# A nanobody against a Burkholderiales surface antigen domain

The nanobody covered a largely nonpolar surface on a surface antigen domain-containing protein from Burkholderiales, where several helices and neighbouring strands lay exposed. All structures and binding effects described here came from prediction, and none was measured.

Target sequence: MKRFLTIMVLLGGVATSVQAQSNLRFLQNTPISKFKGADTELLTKALNQALDTGEDGTPVTWKNNDTGSSGSITPSKDPEGRSNCRKALVKNRHQKLYNATEAVFCKANDKWKLVSN

Starting nanobody: QVQLVESGGGLVQPGGSLRLSCAASGSLFFLFPMGWYRQAPGKQRELVAHIASDGSTNYADSVKGRFTISRDNAKNTVYLQMNSLKPEDTAVYYCNELFPVDTDDGEEEAAPRGSWGQGTQVTVSS

Co-folded model of the target and the binder:
Amino acid sequence: MKRFLTIMVLLGGVATSVQAQSNLRFLQNTPISKFKGADTELLTKALNQALDTGEDGTPVTWKNNDTGSSGSITPSKDPEGRSNCRKALVKNRHQKLYNATEAVFCKANDKWKLVSN
Amino acid sequence: QVQLVESGGGLVQPGGSLRLSCAASGSLFFLFPMGWYRQAPGKQRELVAHIASDGSTNYADSVKGRFTISRDNAKNTVYLQMNSLKPEDTAVYYCNELFPVDTDDGEEEAAPRGSWGQGTQVTVSS
């Protein structure tokens, strides 16, 4: 465990308290950081399923009752109209943590590769 | 799971610049916050900078204004641009995915999620 806390006991002279926690804010928006390996496998399967065969606008969902993790992938048309690309809206949840991320994937060598987000 | 390969280190004079790269494996890189750490001889590894999946950044006070973290999610790569290098910046630099851990104080802090790569040596000397 590592902390961003420095306590300066220099107020006989100068004391600076380093505020501990810029890290807390970005962590509140990252449910995937709490995902276990089984969760990321489910997410990856759902992402590939959505991109390969998902209907535009229809979410492909996944859930792991053992971890409390879940999410969805909603595919849609590529904003630039490229025929080998699709946009994905990726929603992730772990307990009360939640976020949504959009990304564009293009298929190369039978694999979906991220090209923007 | 995730493999991380750091590169771009070298020997540089004080005031010089280097750009480090960290290549990550895995299709989910774009979702993870990433961080650069460094470890000087005889010291603990410390978080130098981090970047969230949305691009927001944070820096240790010792490097603010001199270092810039960035990412290219399409290339599965995170970068550390290091300017105005000082001898105190001499260390092996490592990248990692980050995740929250609770501290004894009841706070959360970022911790490395994966295994460490080999790192890349940065040496700043005249």

Residues were numbered sequentially along each chain, without an antibody numbering scheme. Initially, the binder's CDR1 loop reached the target's strands and nearby helices, CDR2 rested on target Phe26, and the acidic CDR3 ran past target Leu27, Ser33 and Lys34. Each variant was made from, and compared with, the working design, meaning the best one so far.

## CDR1 between the helices and strands

The variant combining P33I in CDR1 with T57S in CDR2 was predicted to bind worse. Binder Pro33 had packed against target Phe26 and Thr30, whereas isoleucine met Leu27 in a shifted pose, and binder Leu31 lost target Val90. Position 57 made no steady contact either way. The compact proline ring may have suited this spot better, although its effect was not isolated.

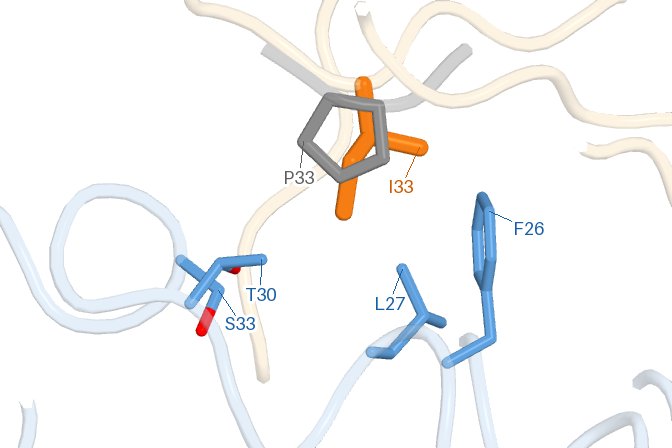
P33I near target Phe26, Leu27, Thr30 and Ser33, with the old side chain gray, the new one orange and target residues blue. Dashes in these pictures mark polar contacts in a single prediction; some don't hold up in repeat predictions, and the text doesn't count them.

F30V, in CDR1, was predicted to destabilize the complex severely. Binder Phe30 had spread across target Thr101, Ala103, Phe105 and Leu114 on the strands, and with valine the nanobody could not be placed confidently. The short, branched side chain probably covered too little of this broad patch.

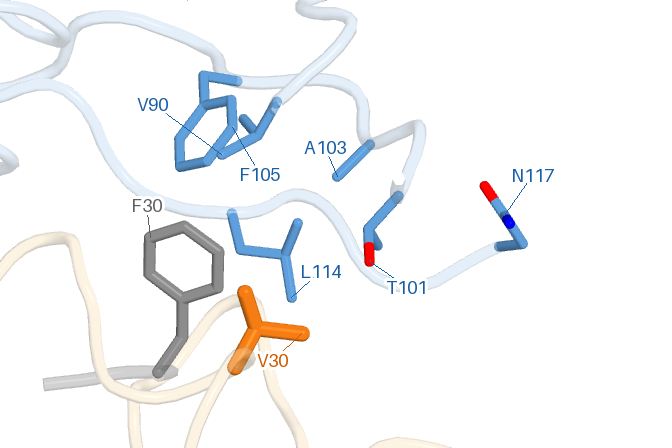
F30V among target Val90, Thr101, Ala103, Phe105 and Leu114.

## CDR3 along the helices

With E109W and R113T together, the nanobody was far less likely to bind, by the model. Binder Glu109 had lain against target Arg3, and binder Arg113 had hydrogen-bonded to the backbone of target Phe35. No reliable pose remained. Removing either charged side chain could have mattered, so the starting sequence was retained.

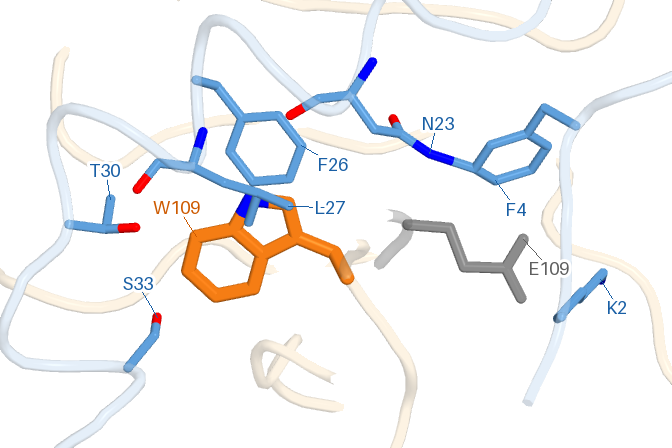
E109W near target Phe4, Phe26 and Leu27, with the variant laid onto the earlier pose.

P100L with A110L was predicted to bind better, and this variant became the working design. Binder Pro100 had packed on target Leu27 and Lys34. Leucine kept both, reached Leu24 and formed a backbone-to-backbone hydrogen bond with target Ser33, plausibly helped by the amide hydrogen that proline lacks. Binder Ala110 had only grazed the target, while Leu110 settled against its Leu24, Phe26 and Leu27. The pose shifted, and binder Asp102 gained a salt bridge to target Lys34. Fuller burial of the nonpolar helix face likely contributed, but the credit belonged to the pair.

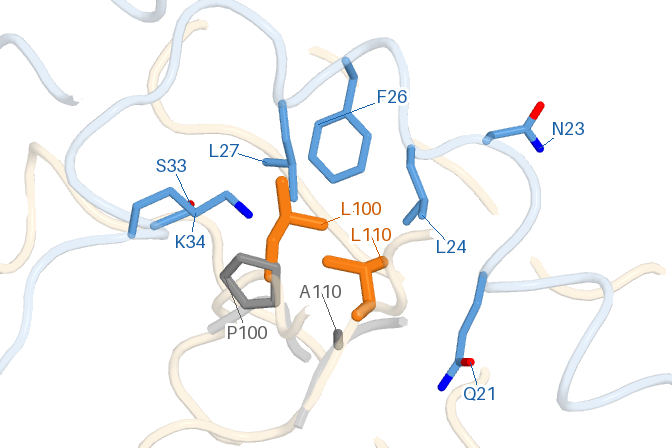
P100L and A110L beside target Leu24, Phe26, Leu27, Ser33 and Lys34.

R113D alone was predicted to bind much worse. By then binder Arg113 only brushed target Phe35 and Thr40, yet aspartate left the pose undetermined. Such faint contacts did not explain the loss. The arginine's positive charge may have helped balance an already acidic loop, which would also fit the earlier threonine variant.

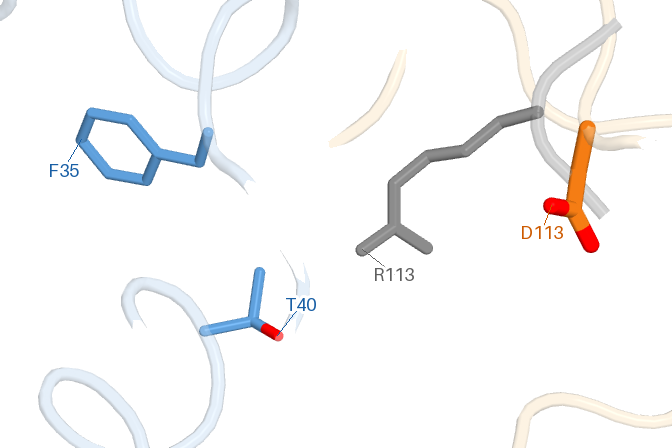
R113D near target Phe35 and Thr40, with the variant laid onto the earlier pose.

## The strand patch and the Phe26–Leu27 helix

Pairing F30M with T103E in CDR3 made binding far less likely, by the model. Binder Phe30 had been covering its strand patch plus target Asn117, while binder Thr103 had no lasting contact. The variant lacked a dependable pose. Flexible methionine may have been a poor replacement for a flat ring, though the added negative charge could also have contributed.

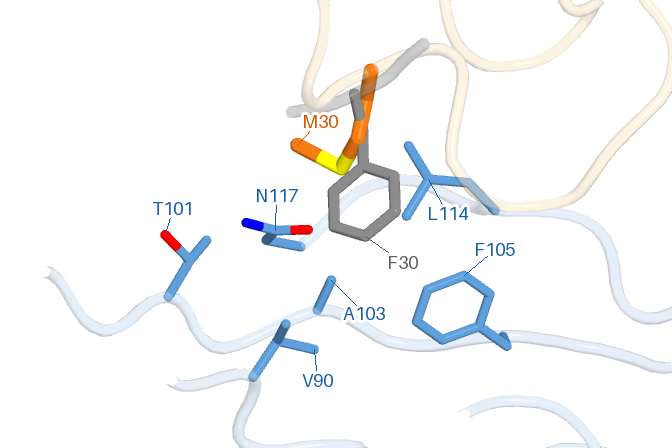
F30M among target Thr101, Ala103, Phe105, Leu114 and Asn117.

F32I in CDR1 with S53G in CDR2 was predicted to stabilize the complex, and both substitutions were carried forward. Binder Phe32 had packed on target Ile32, which the new isoleucine only skimmed, and position 53 had no steady partner before or after. The pose shifted, and binder Leu28 now packed on target Ile32. Smaller side chains perhaps let the loops settle differently, since neither substituted position gained a contact.

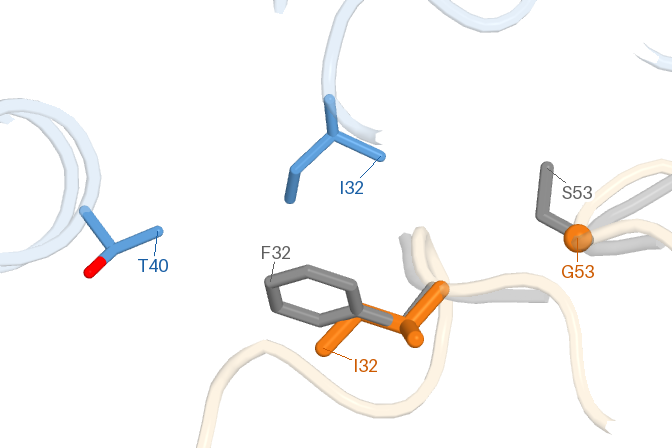
F32I and S53G, with target Ile32 and Thr40.

A variant carrying S27D in CDR1 and L110Y in CDR3 was predicted to bind far worse. Binder Ser27 had scarcely reached target Thr44, and binder Leu110 had rested on target Leu27. Afterwards, no pose could be assigned with confidence. Tyrosine might have crowded the helix, or the new charge might have disturbed CDR1.

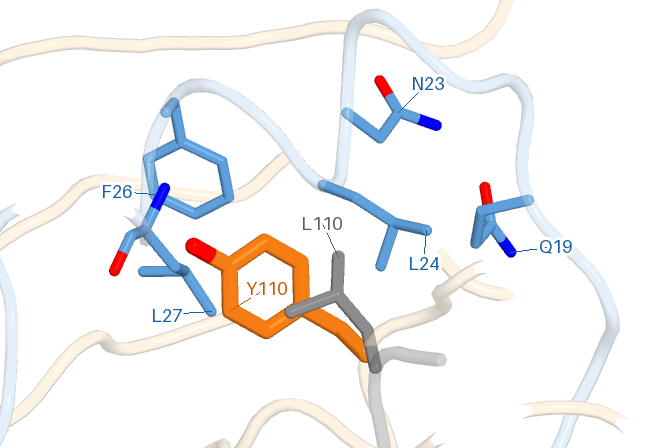
L110Y near target Asn23, Leu24, Phe26 and Leu27, with the variant laid onto the earlier pose.

The CDR3 pair T103W and E109W was predicted to destabilize the complex greatly. Binder Thr103 had no stable partner, but binder Glu109 had formed a salt bridge with target Arg3, which tryptophan could not reproduce. The placement became uncertain, as in the earlier variant containing E109W, although neither variant tested that substitution alone.

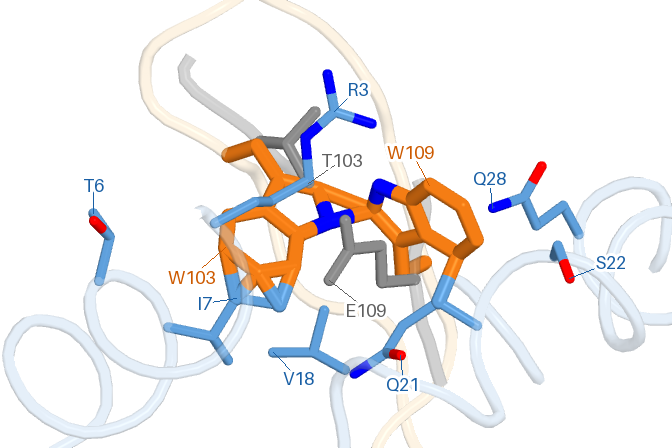
E109W and T103W, with target Arg3, Thr6, Ile7 and Val18.

After P33G and L110G, the nanobody was much less likely to bind, by the model. Binder Pro33 had packed on target Phe26, Leu27 and Thr30, and binder Leu110 on target Leu27. No convincing pose survived. Two glycines removed side chains from the same nonpolar helix and probably loosened both loops.

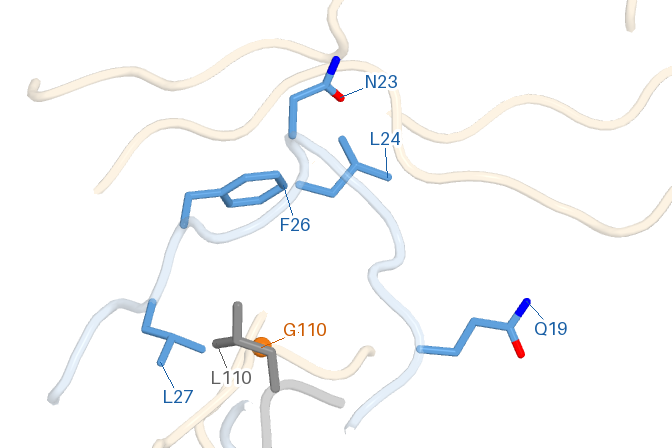
L110G beside target Asn23, Leu24, Phe26 and Leu27.

Combining F30I with A52T in CDR2 gave a variant predicted to bind far worse. Binder Phe30 had occupied the strand patch, and binder Ala52 had sat against target Phe26. The variant's position on the target was unresolved. Isoleucine may have shared valine's poor coverage, while the larger, polar threonine may have fitted badly against the target's ring.

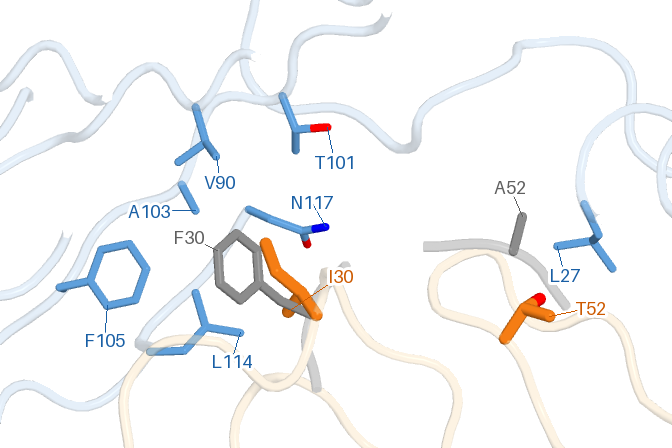
F30I and A52T, with target Leu27, Thr101, Ala103, Phe105 and Leu114.

F30Y was predicted to destabilize the complex sharply. Tyrosine kept the ring that had packed on target Thr101, Ala103, Phe105 and Leu114, yet gave no trustworthy pose. Its hydroxyl perhaps lacked room or a hydrogen-bond partner. Together with the other replacements, this suggested that the patch selected for phenylalanine's particular shape and nonpolar edge.

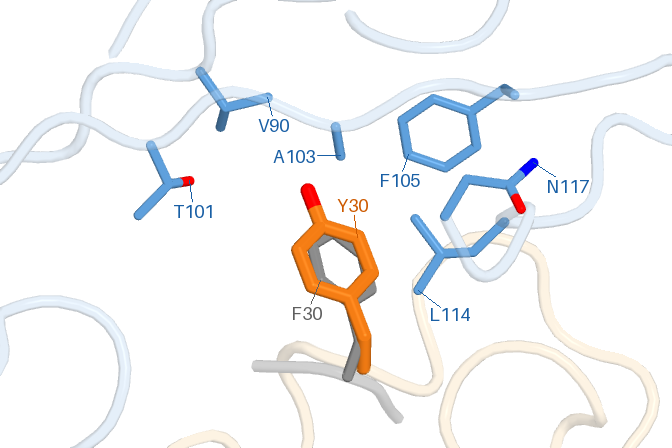
F30Y among target Val90, Thr101, Ala103, Phe105 and Leu114.

## CDR3 around target Leu27 and Ser33

L110D with G114T was predicted to bind worse. Binder Leu110 had packed on target Leu27, but aspartate made no steady contact, and position 114 had none before or after. In the shifted pose, binder His50 and Leu98 took up target Leu27, and binder Arg113 hydrogen-bonded to the backbone of target Phe35. Meanwhile, binder Pro33 lost target Leu27 and Thr30, and binder Ala52 lost target Phe26. A carboxylate probably suited the nonpolar helix poorly, and the new contacts apparently did not compensate.

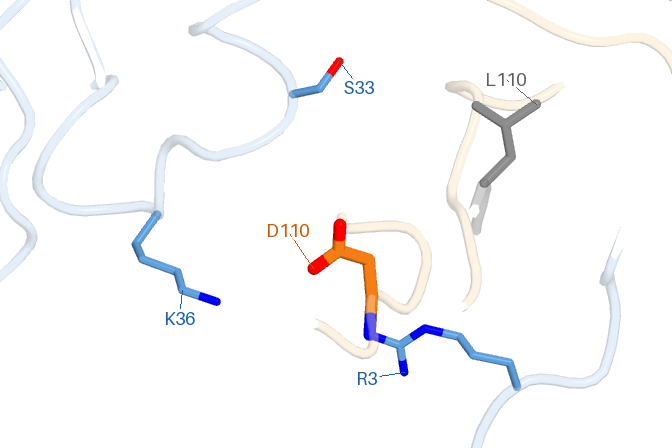
L110D with target Arg3, Ser33 and Lys36, with the old binder laid onto the new pose.

F99R made binding more likely, by the model, and entered the working design. Binder Phe99 had packed on target Ser33, whereas arginine hardly met it, and binder Leu28 lost its packing on target Ile32. The contacts did not account for the gain. Replacing a nonpolar ring with a positive charge may have benefited the acidic loop itself.

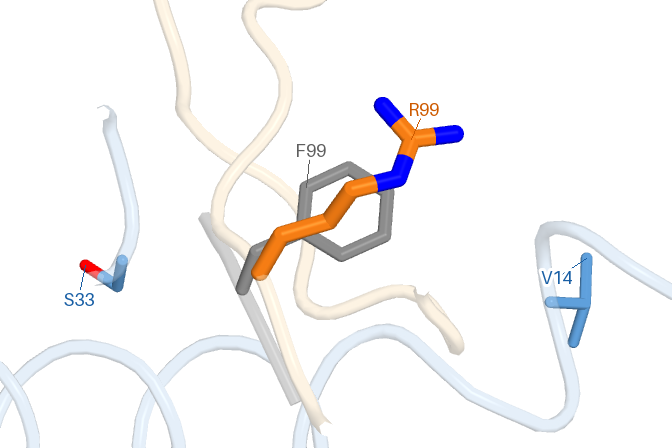
F99R with target Val14 and Ser33.

L100P together with L110F was predicted to bind much worse. Binder Leu100 had packed on target Leu27, Ser33 and Lys34 and shared a backbone hydrogen bond with that serine, while binder Leu110 had lain on target Asn23 and Leu27. No confident placement emerged. Proline could not donate a backbone hydrogen bond, but the starting design had tolerated it, so crowding by phenylalanine may also have mattered.

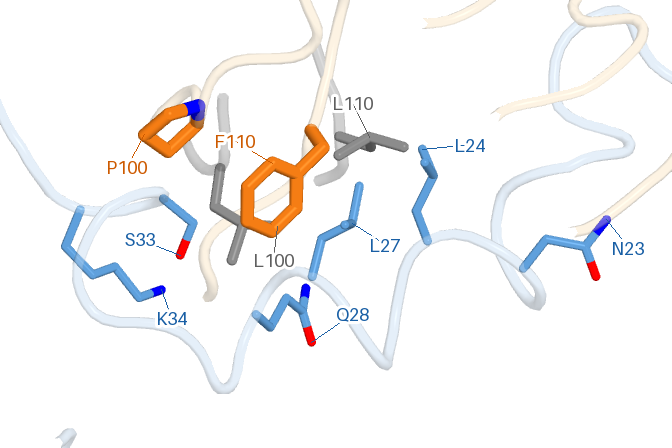
L110F and L100P beside target Asn23, Leu24, Leu27, Ser33 and Lys34.

Y59G in CDR2 with L100I left predicted binding essentially unchanged, and the working design was kept. Binder position 59 lay only marginally against target Gln19 as either residue. Isoleucine preserved Leu100's packing on target Leu27, Ser33 and Lys34, along with the backbone hydrogen bond, suggesting that either aliphatic side chain could serve.

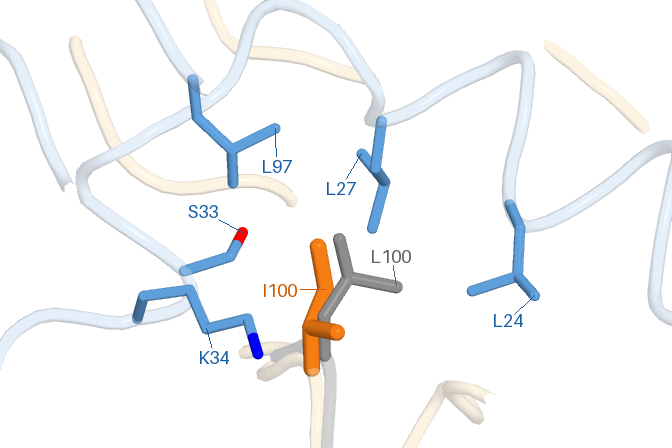
L100I beside target Leu24, Leu27, Ser33 and Lys34.

## What the target favored

The best design overall carried F32I, S53G, F99R, P100L and A110L. It was predicted to bind far better than the starting nanobody, with a confidently modelled interface.

Final nanobody: QVQLVESGGGLVQPGGSLRLSCAASGSLFFLIPMGWYRQAPGKQRELVAHIAGDGSTNYADSVKGRFTISRDNAKNTVYLQMNSLKPEDTAVYYCNELRLVDTDDGEEELAPRGSWGQGTQVTVSS

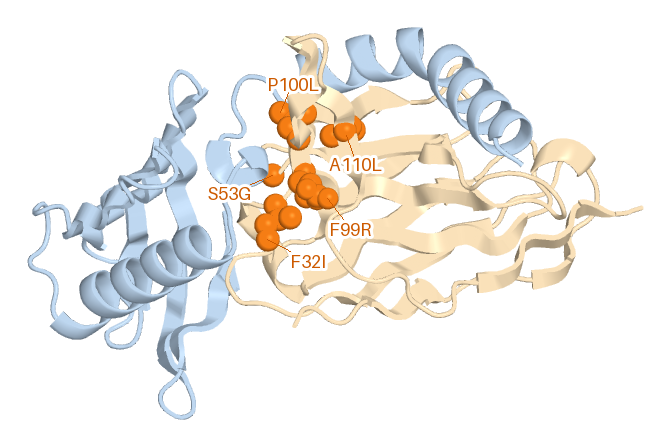
The whole final complex, with the target pale blue, the binder pale orange and side chains that differ from the start as orange spheres.

On the target's strands, the predictions favored phenylalanine at binder position 30, covering Thr101, Ala103, Phe105 and Leu114. Nearby, binder Leu28 and Leu31 supplied nonpolar packing, and framework Asn73 hydrogen-bonded to target Asn117.

Around target Phe26 and Leu27, they favored compact binder residues, Pro33 and Ala52, alongside leucine at 110 and leucine or isoleucine at 100, whose backbone paired with target Ser33. Binder Asp102 and Glu108 provided the acidic partners for target Lys34. Arginine was preferred at binder positions 99 and 113 despite little direct contact.

The clearest substitutions to avoid, each tested alone, were valine or tyrosine at binder position 30 and aspartate at 113. On the weaker evidence of paired substitutions, the predictions also disfavored methionine or isoleucine at 30, replacing Pro33, tryptophan at 109, and glycine, aspartate or an aromatic ring at 110.